The starting design is a 66-residue minibinder that lays its first two helices against a mostly helical patch of a protein adenylyltransferase. Nothing here has been assayed: the structures and all effects on binding are a model's predictions.

Target sequence: MDPSERNKTLVSFLIKHGAKKIGLFGSVARGEERPDSDIDVLVEFSGVKSLFEMVGIELELADILEKKIDLVTEGALSPYIKDNVMKDLVVIYDEKKRGDLF

Starting design: SFYEEFEAEMLEEVNGYLGEGDVTRAVAFAEKVVRKAKRQGWPTDVVIMIEEILREVRELKALLNQ

Modelled complex:
Amino acid sequence: MDPSERNKTLVSFLIKHGAKKIGLFGSVARGEERPDSDIDVLVEFSGVKSLFEMVGIELELADILEKKIDLVTEGALSPYIKDNVMKDLVVIYDEKKRGDLF
Amino acid sequence: SFYEEFEAEMLEEVNGYLGEGDVTRAVAFAEKVVRKAKRQGWPTDVVIMIEEILREVRELKALLNQ
Repeated sequence: MDPSERNKTLVSFLIKHGAKKIGLFGSVARGEERPDSDIDVLVEFSGVKSLFEMVGIELELADILEKKIDLVTEGALSPYIKDNVMKDLVVIYDEKKRGDLF
Repeated sequence: SFYEEFEAEMLEEVNGYLGEGDVTRAVAFAEKVVRKAKRQGWPTDVVIMIEEILREVRELKALLNQ
């Protein structure tokens, strides 16, 4: 699956689970993606999701995309980890800026 | 207690996958729970409990694949 189709699938699926903002970080965001790379995703949901709900969503995405997925919420990041994530972040969906992106 | 409730909820999810006959997904679920708990800095005793569940499910998978 090419990156554009992957991003559309990722966004479509996460919106169904209540995502308001979705970004990529790590090797994928830096353009260093390999076939066995994890896809690191920063996601903001409209409601609170338990750790078990997050893992379930990751497993479903991994099946669909045939790739390892790591979903992270901003609230789960320490200040030092957050800075590194935000440096790499490529926002691929933001409901507040939806008109600008579509 | 929180630990007992968390353990029960995790086992419920794991047993749900096992009841569907999907031991591979039960292992994958437990592995991701361990990874997220460690990445989020959860207390060591909680992580150890989660890792024991993972070990048990991995042993079950190994037995079923033999």

The binder's first helix rests F6, E9 and M10 on target F52. Its second helix runs along target L51, F52, V55 and L59, and sends lysines and arginines toward nearby acidic residues, including target E58, D63 and D70. In the following loop, binder W42 touches target L51. Each step makes one swap in the parent, the best design so far.

Binder K32, on the second helix, lies against target V55, E58 and L59, forms a salt bridge with E58 and hydrogen-bonds to the backbone of target I69. What does K32I do?

Prediction: Binding is expected to stay about the same, and the parent is kept. Isoleucine touches the same side chains but gives up the polar bonds. Binder R35 trades target D38 for E58, while binder K36 loses its packing on E58 and its bridge to target D70. Gains and losses may roughly cancel.

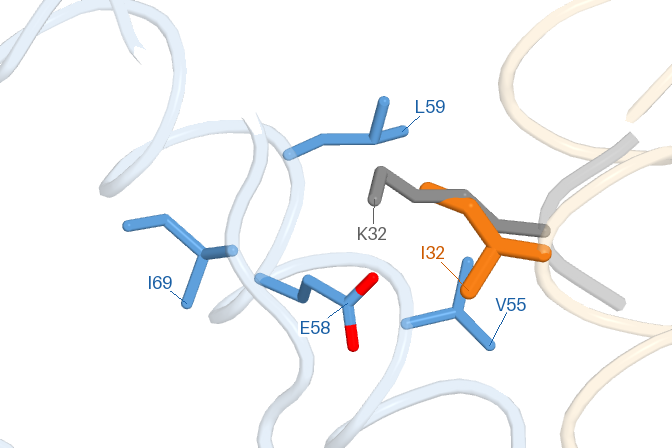
K32I beside target V55, E58, L59 and I69, with the old side chain in gray, the new one in orange and target residues in blue. In every panel, a dashed line is a polar contact in that particular model; the discussion ignores those that don't recur across predictions.

What if that same lysine, stretched across target V55, E58 and L59, becomes an aromatic residue through K32Y?

Prediction: The variant is predicted to bind far more weakly. No reliable placement on the target emerges, so its contacts are unknown. A broad, rigid ring may not fit where lysine and isoleucine both do.

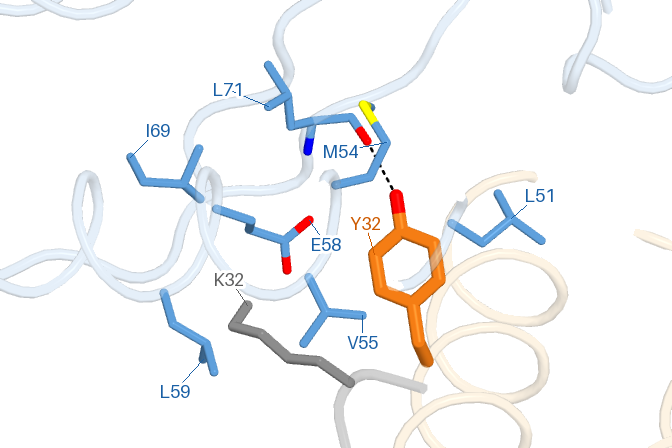
K32Y with nearby target residues, including V55, E58, L59 and I69.

Earlier in the second helix, binder R25 touches target L59 and pairs with target D63. How does R25K fare?

Prediction: Computed binding hardly moves, so the parent stays. Lysine keeps both the L59 contact and the salt bridge, suggesting that arginine's particular head group adds little here.

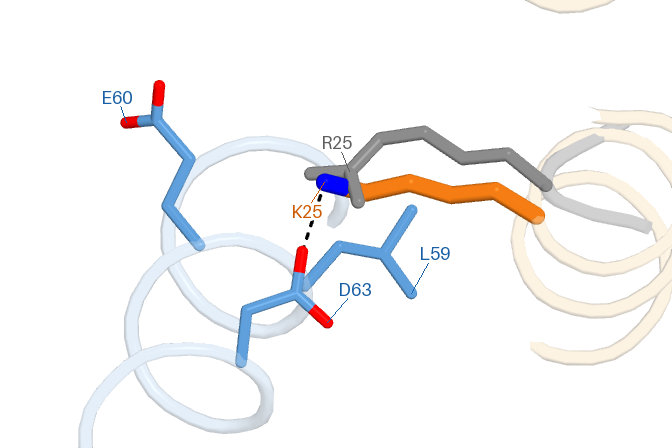
R25K next to target L59, E60 and D63.

Binder V33, midway along the second helix, sits against target L51, F52 and V55. What follows from enlarging it with V33F?

Prediction: The swap is predicted to destabilize the complex and is dropped. The bound arrangement becomes uncertain. Phenylalanine suits these neighbors chemically, so its bulk is the likelier problem.

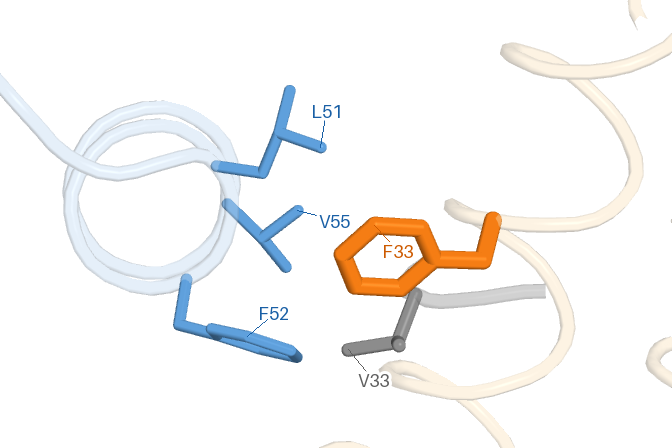
V33F among target L51, F52 and V55.

Near the end of the second helix, binder R39 forms a salt bridge with target D70. What is the effect of R39A?

Prediction: It is predicted to improve binding, and this variant becomes the parent. Alanine makes no lasting contact with the target, so the contacts do not explain the gain. Binder R35 and K36 also pair with D70, and removing R39 may ease crowding among positive charges.

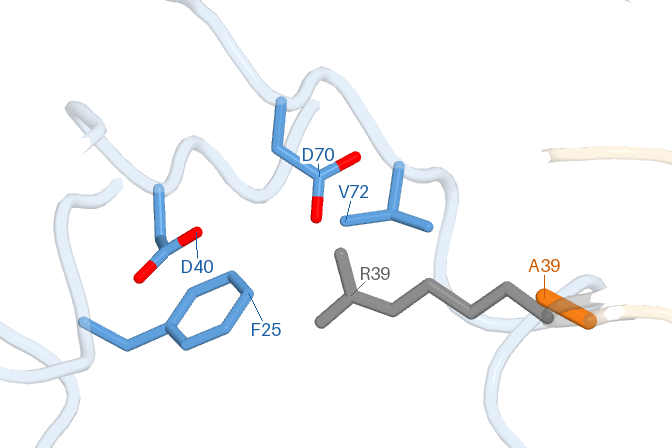
R39A with target F25, D40, D70 and V72.

With R39A in place, binder R25 still meets target L59 and D63. What happens with R25H?

Prediction: Modelled binding is essentially unchanged, and the swap is not kept. Histidine touches and hydrogen-bonds to D63, without the salt bridge or the L59 contact, while binder F6 picks up target L51. This position seems to accept several ways of engaging the aspartate.

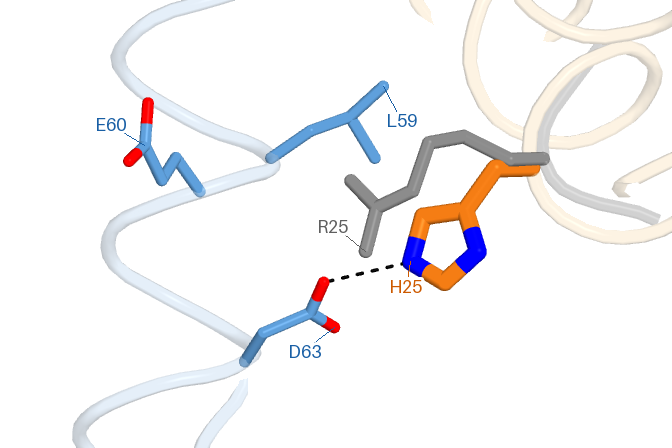
R25H near target L59, E60 and D63.

Binder F29, on the second helix, spreads its ring over target F52, V55 and L59. How does the complex respond to F29L?

Prediction: The swap is predicted to destabilize it severely, leaving no dependable bound structure. Leucine is hydrophobic too, but probably cannot cover the surface that the larger, flat ring does.

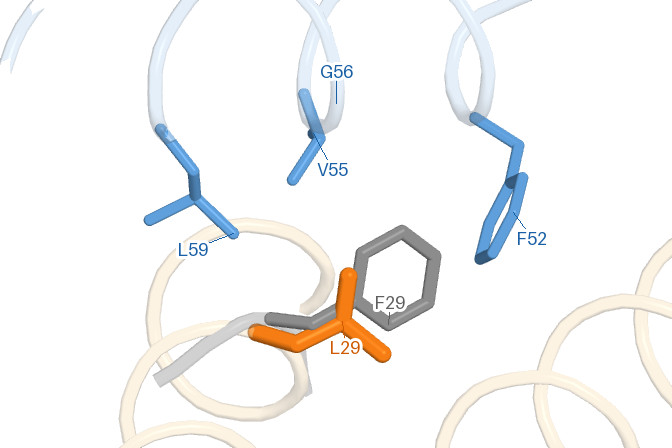
F29L facing target F52, V55, G56 and L59.

Binder K36, also on the second helix, runs along target L51, V55 and E58, pairs with target E58 and D70, and hydrogen-bonds to the backbone of target L71. What does K36R bring?

Prediction: This variant is predicted to bind much more weakly, and its position on the target is unresolved. The charge is preserved, which points to shape: lysine's compact tip may fit among these partners in a way that arginine's wide guanidinium cannot.

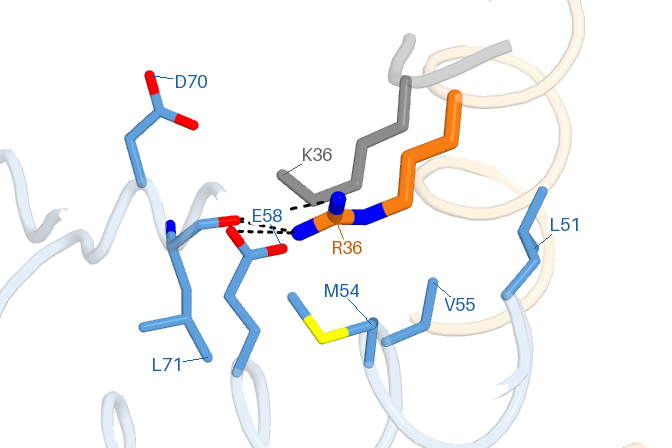
K36R amid target L51, M54, V55, E58, D70 and L71.

Suppose binder F29, over target F52, V55 and L59, takes a side chain that branches near the backbone. What comes of F29I?

Prediction: It is predicted to impair binding greatly. There is no trustworthy complex to inspect, but isoleucine, like leucine, presumably lacks the ring's reach and flat face.

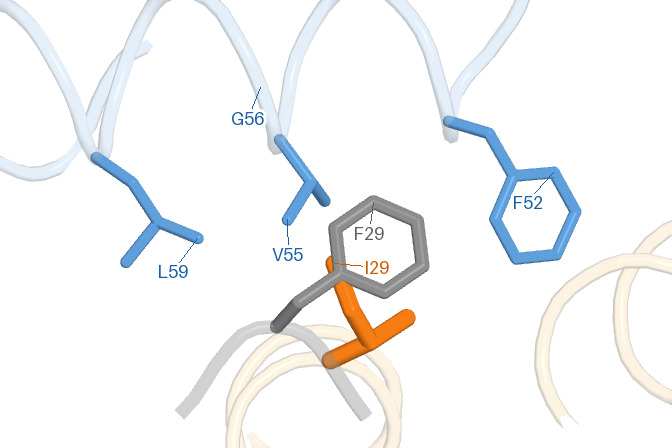
F29I shown with target F52, V55, G56 and L59.

Methionine is longer, unbranched and flexible. How does F29M do against the same target F52, V55 and L59?

Prediction: This design, too, is predicted to bind far more weakly than the parent, with no clear docking geometry. Flexibility and hydrophobicity apparently do not replace the aromatic shape.

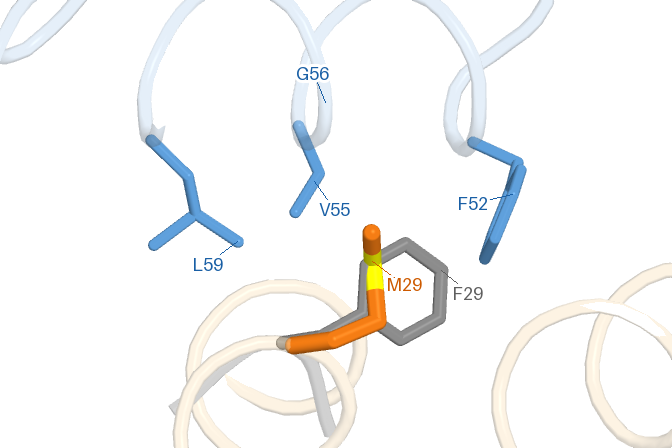
F29M alongside target F52, V55, G56 and L59.

And what of F29E, which puts a carboxylate where the binder's ring meets target F52, V55 and L59?

Prediction: The swap is predicted to destabilize the complex sharply, and the binder cannot be placed with confidence. Beyond the loss of the ring, burying a charge against nonpolar side chains is probably costly.

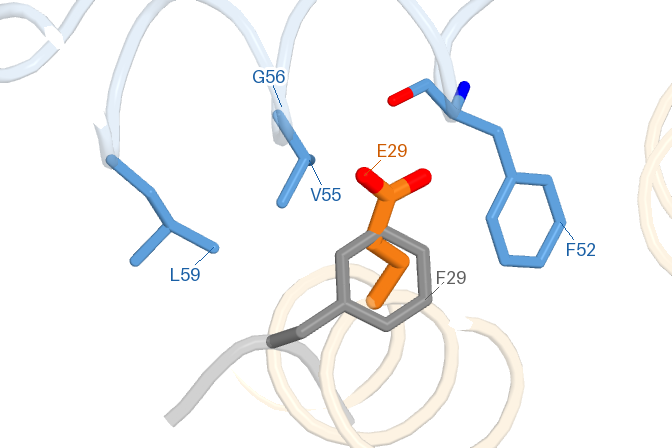
F29E set against target F52, V55, G56 and L59.

In the R39A parent, binder K32 retains its contacts with target V55, E58, L59 and I69. What does K32Y do in this setting?

Prediction: It is again predicted to impair binding severely, with no settled arrangement of the chains. Removing R39 evidently does nothing to accommodate tyrosine, whose bulk remains the likely obstacle.

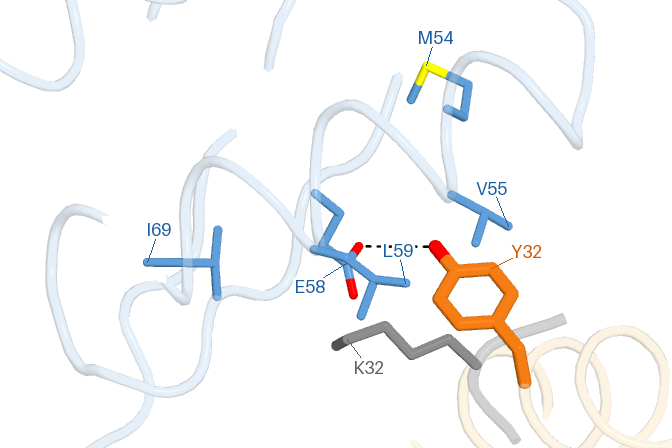
K32Y with target M54, V55, E58, L59 and I69.

On the first helix, binder F6 leans on target F52. What results from the small, polar replacement F6S?

Prediction: The variant is predicted to bind far more tightly and becomes the parent, carrying both R39A and F6S. Serine still touches F52. Binder E9 gains a hydrogen bond to target S50, though it also nears the like charge of target E53. Binder F29 now reaches target G56, and binder Q40 eases off target A76. Removing the bulky ring may let the helices settle into a better fit.

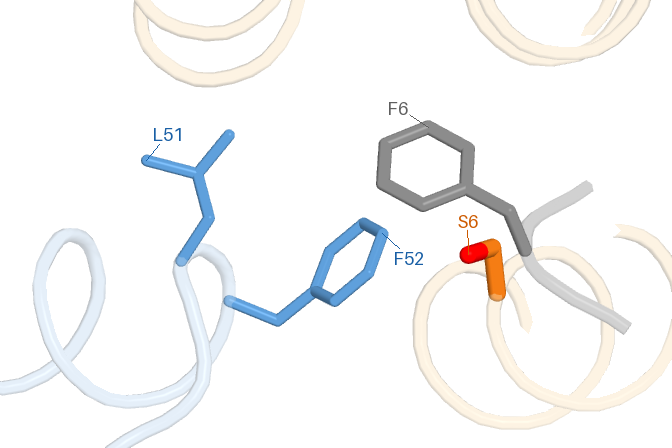
F6S beside target L51 and F52.

In this parent, binder K36 lies along target L51 and V55 and bridges to target E58 and D70. How does K36Y fare?

Prediction: It is predicted to destabilize the complex greatly, and no credible bound structure results. Tyrosine cannot form the salt bridges and, like arginine, may be too wide for the site.

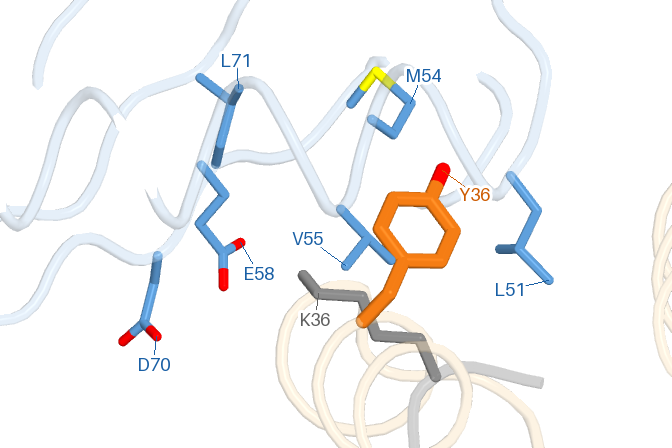
K36Y among target L51, M54, V55, E58, D70 and L71.

Binder K32 now touches target V55, E58 and L59 and pairs with E58. What does K32I do alongside R39A and F6S?

Prediction: Here it is predicted to stabilize the complex, and it joins the parent. Isoleucine rests on V55 and L59 and leaves E58, while binder K36 loses contact with V55. The same swap was neutral in the starting design. One possible reason is that the lysine in this parent already lacks its hydrogen bond to target I69, so less is given up for a nonpolar side chain.

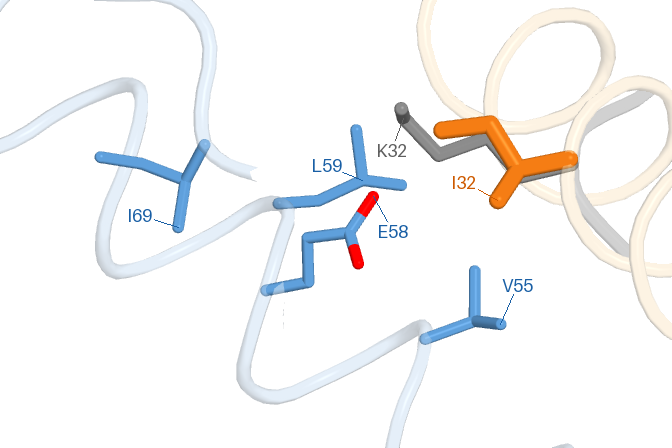
K32I next to target V55, E58, L59 and I69.

At the end of the second helix, binder Q40 only grazes target L51 and A76. What is the effect of Q40F?

Prediction: The variant is predicted to bind much more weakly and is set aside. Yet the ring packs against L51 and A76, binder R35 gains a salt bridge to target E58, and binder K36 regains target V55. These added contacts do not explain the loss.

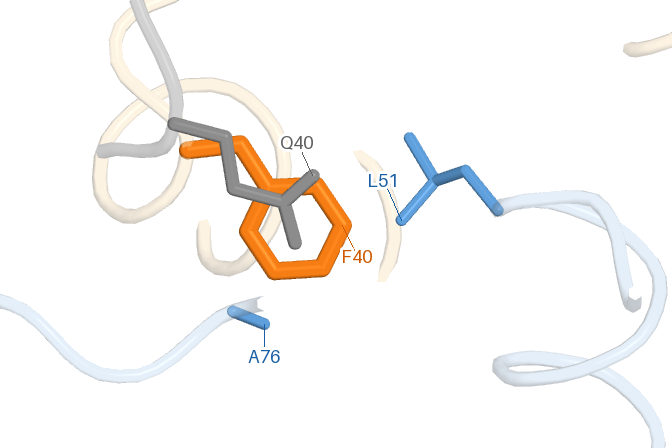
Q40F near target L51 and A76.

In the loop after the second helix, binder W42 now touches target L51 and F52. What happens with W42F?

Prediction: Binding is computed to be about equal, so tryptophan stays. The smaller ring keeps L51 but loses F52, which binder I50 now contacts, perhaps making up the difference.

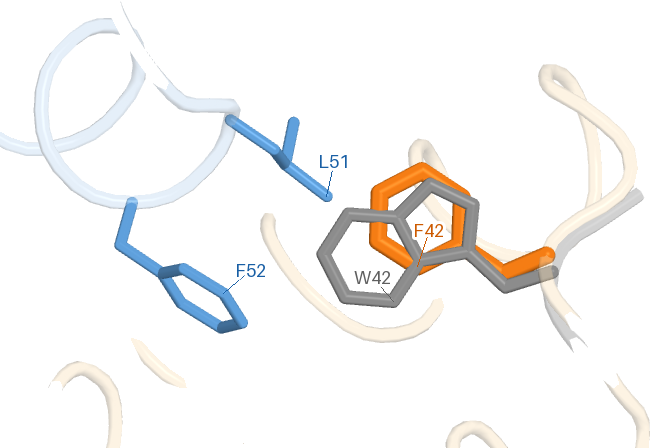
W42F with target L51 and F52.

The best design overall carries F6S, K32I and R39A. It is predicted to bind far more tightly than the start, and its interface is modelled with confidence.

Final design: SFYEESEAEMLEEVNGYLGEGDVTRAVAFAEIVVRKAKAQGWPTDVVIMIEEILREVRELKALLNQ

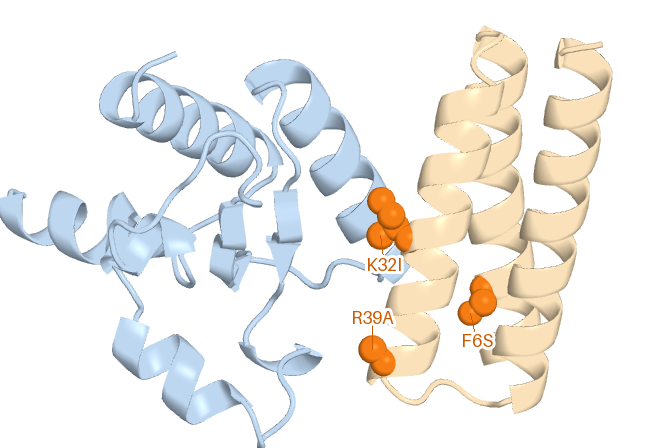
The whole final complex, with the target in pale blue, the binder in pale orange and the side chains changed by F6S, K32I and R39A as orange spheres.

The predictions favor a binder that covers the target's hydrophobic L51, F52, V55 and L59 with closely fitted side chains and reaches target E58 and D70 with a lysine. Binder F29 and K36 appear to carry the interface: aliphatic or acidic replacements at 29, and arginine or tyrosine at 36, are all predicted to impair binding greatly.

Around them, the predictions favor modest size on the binder: serine at 6, valine at 33, alanine at 39 and, with S6 and A39 present, isoleucine at 32. Position 25 accepts arginine, lysine or histidine facing target D63, and position 42 accepts tryptophan or phenylalanine against target L51. They disfavor phenylalanine at 6, 33 or 40 and tyrosine at 32, and they caution against treating an extra contact or salt bridge as a gain in itself.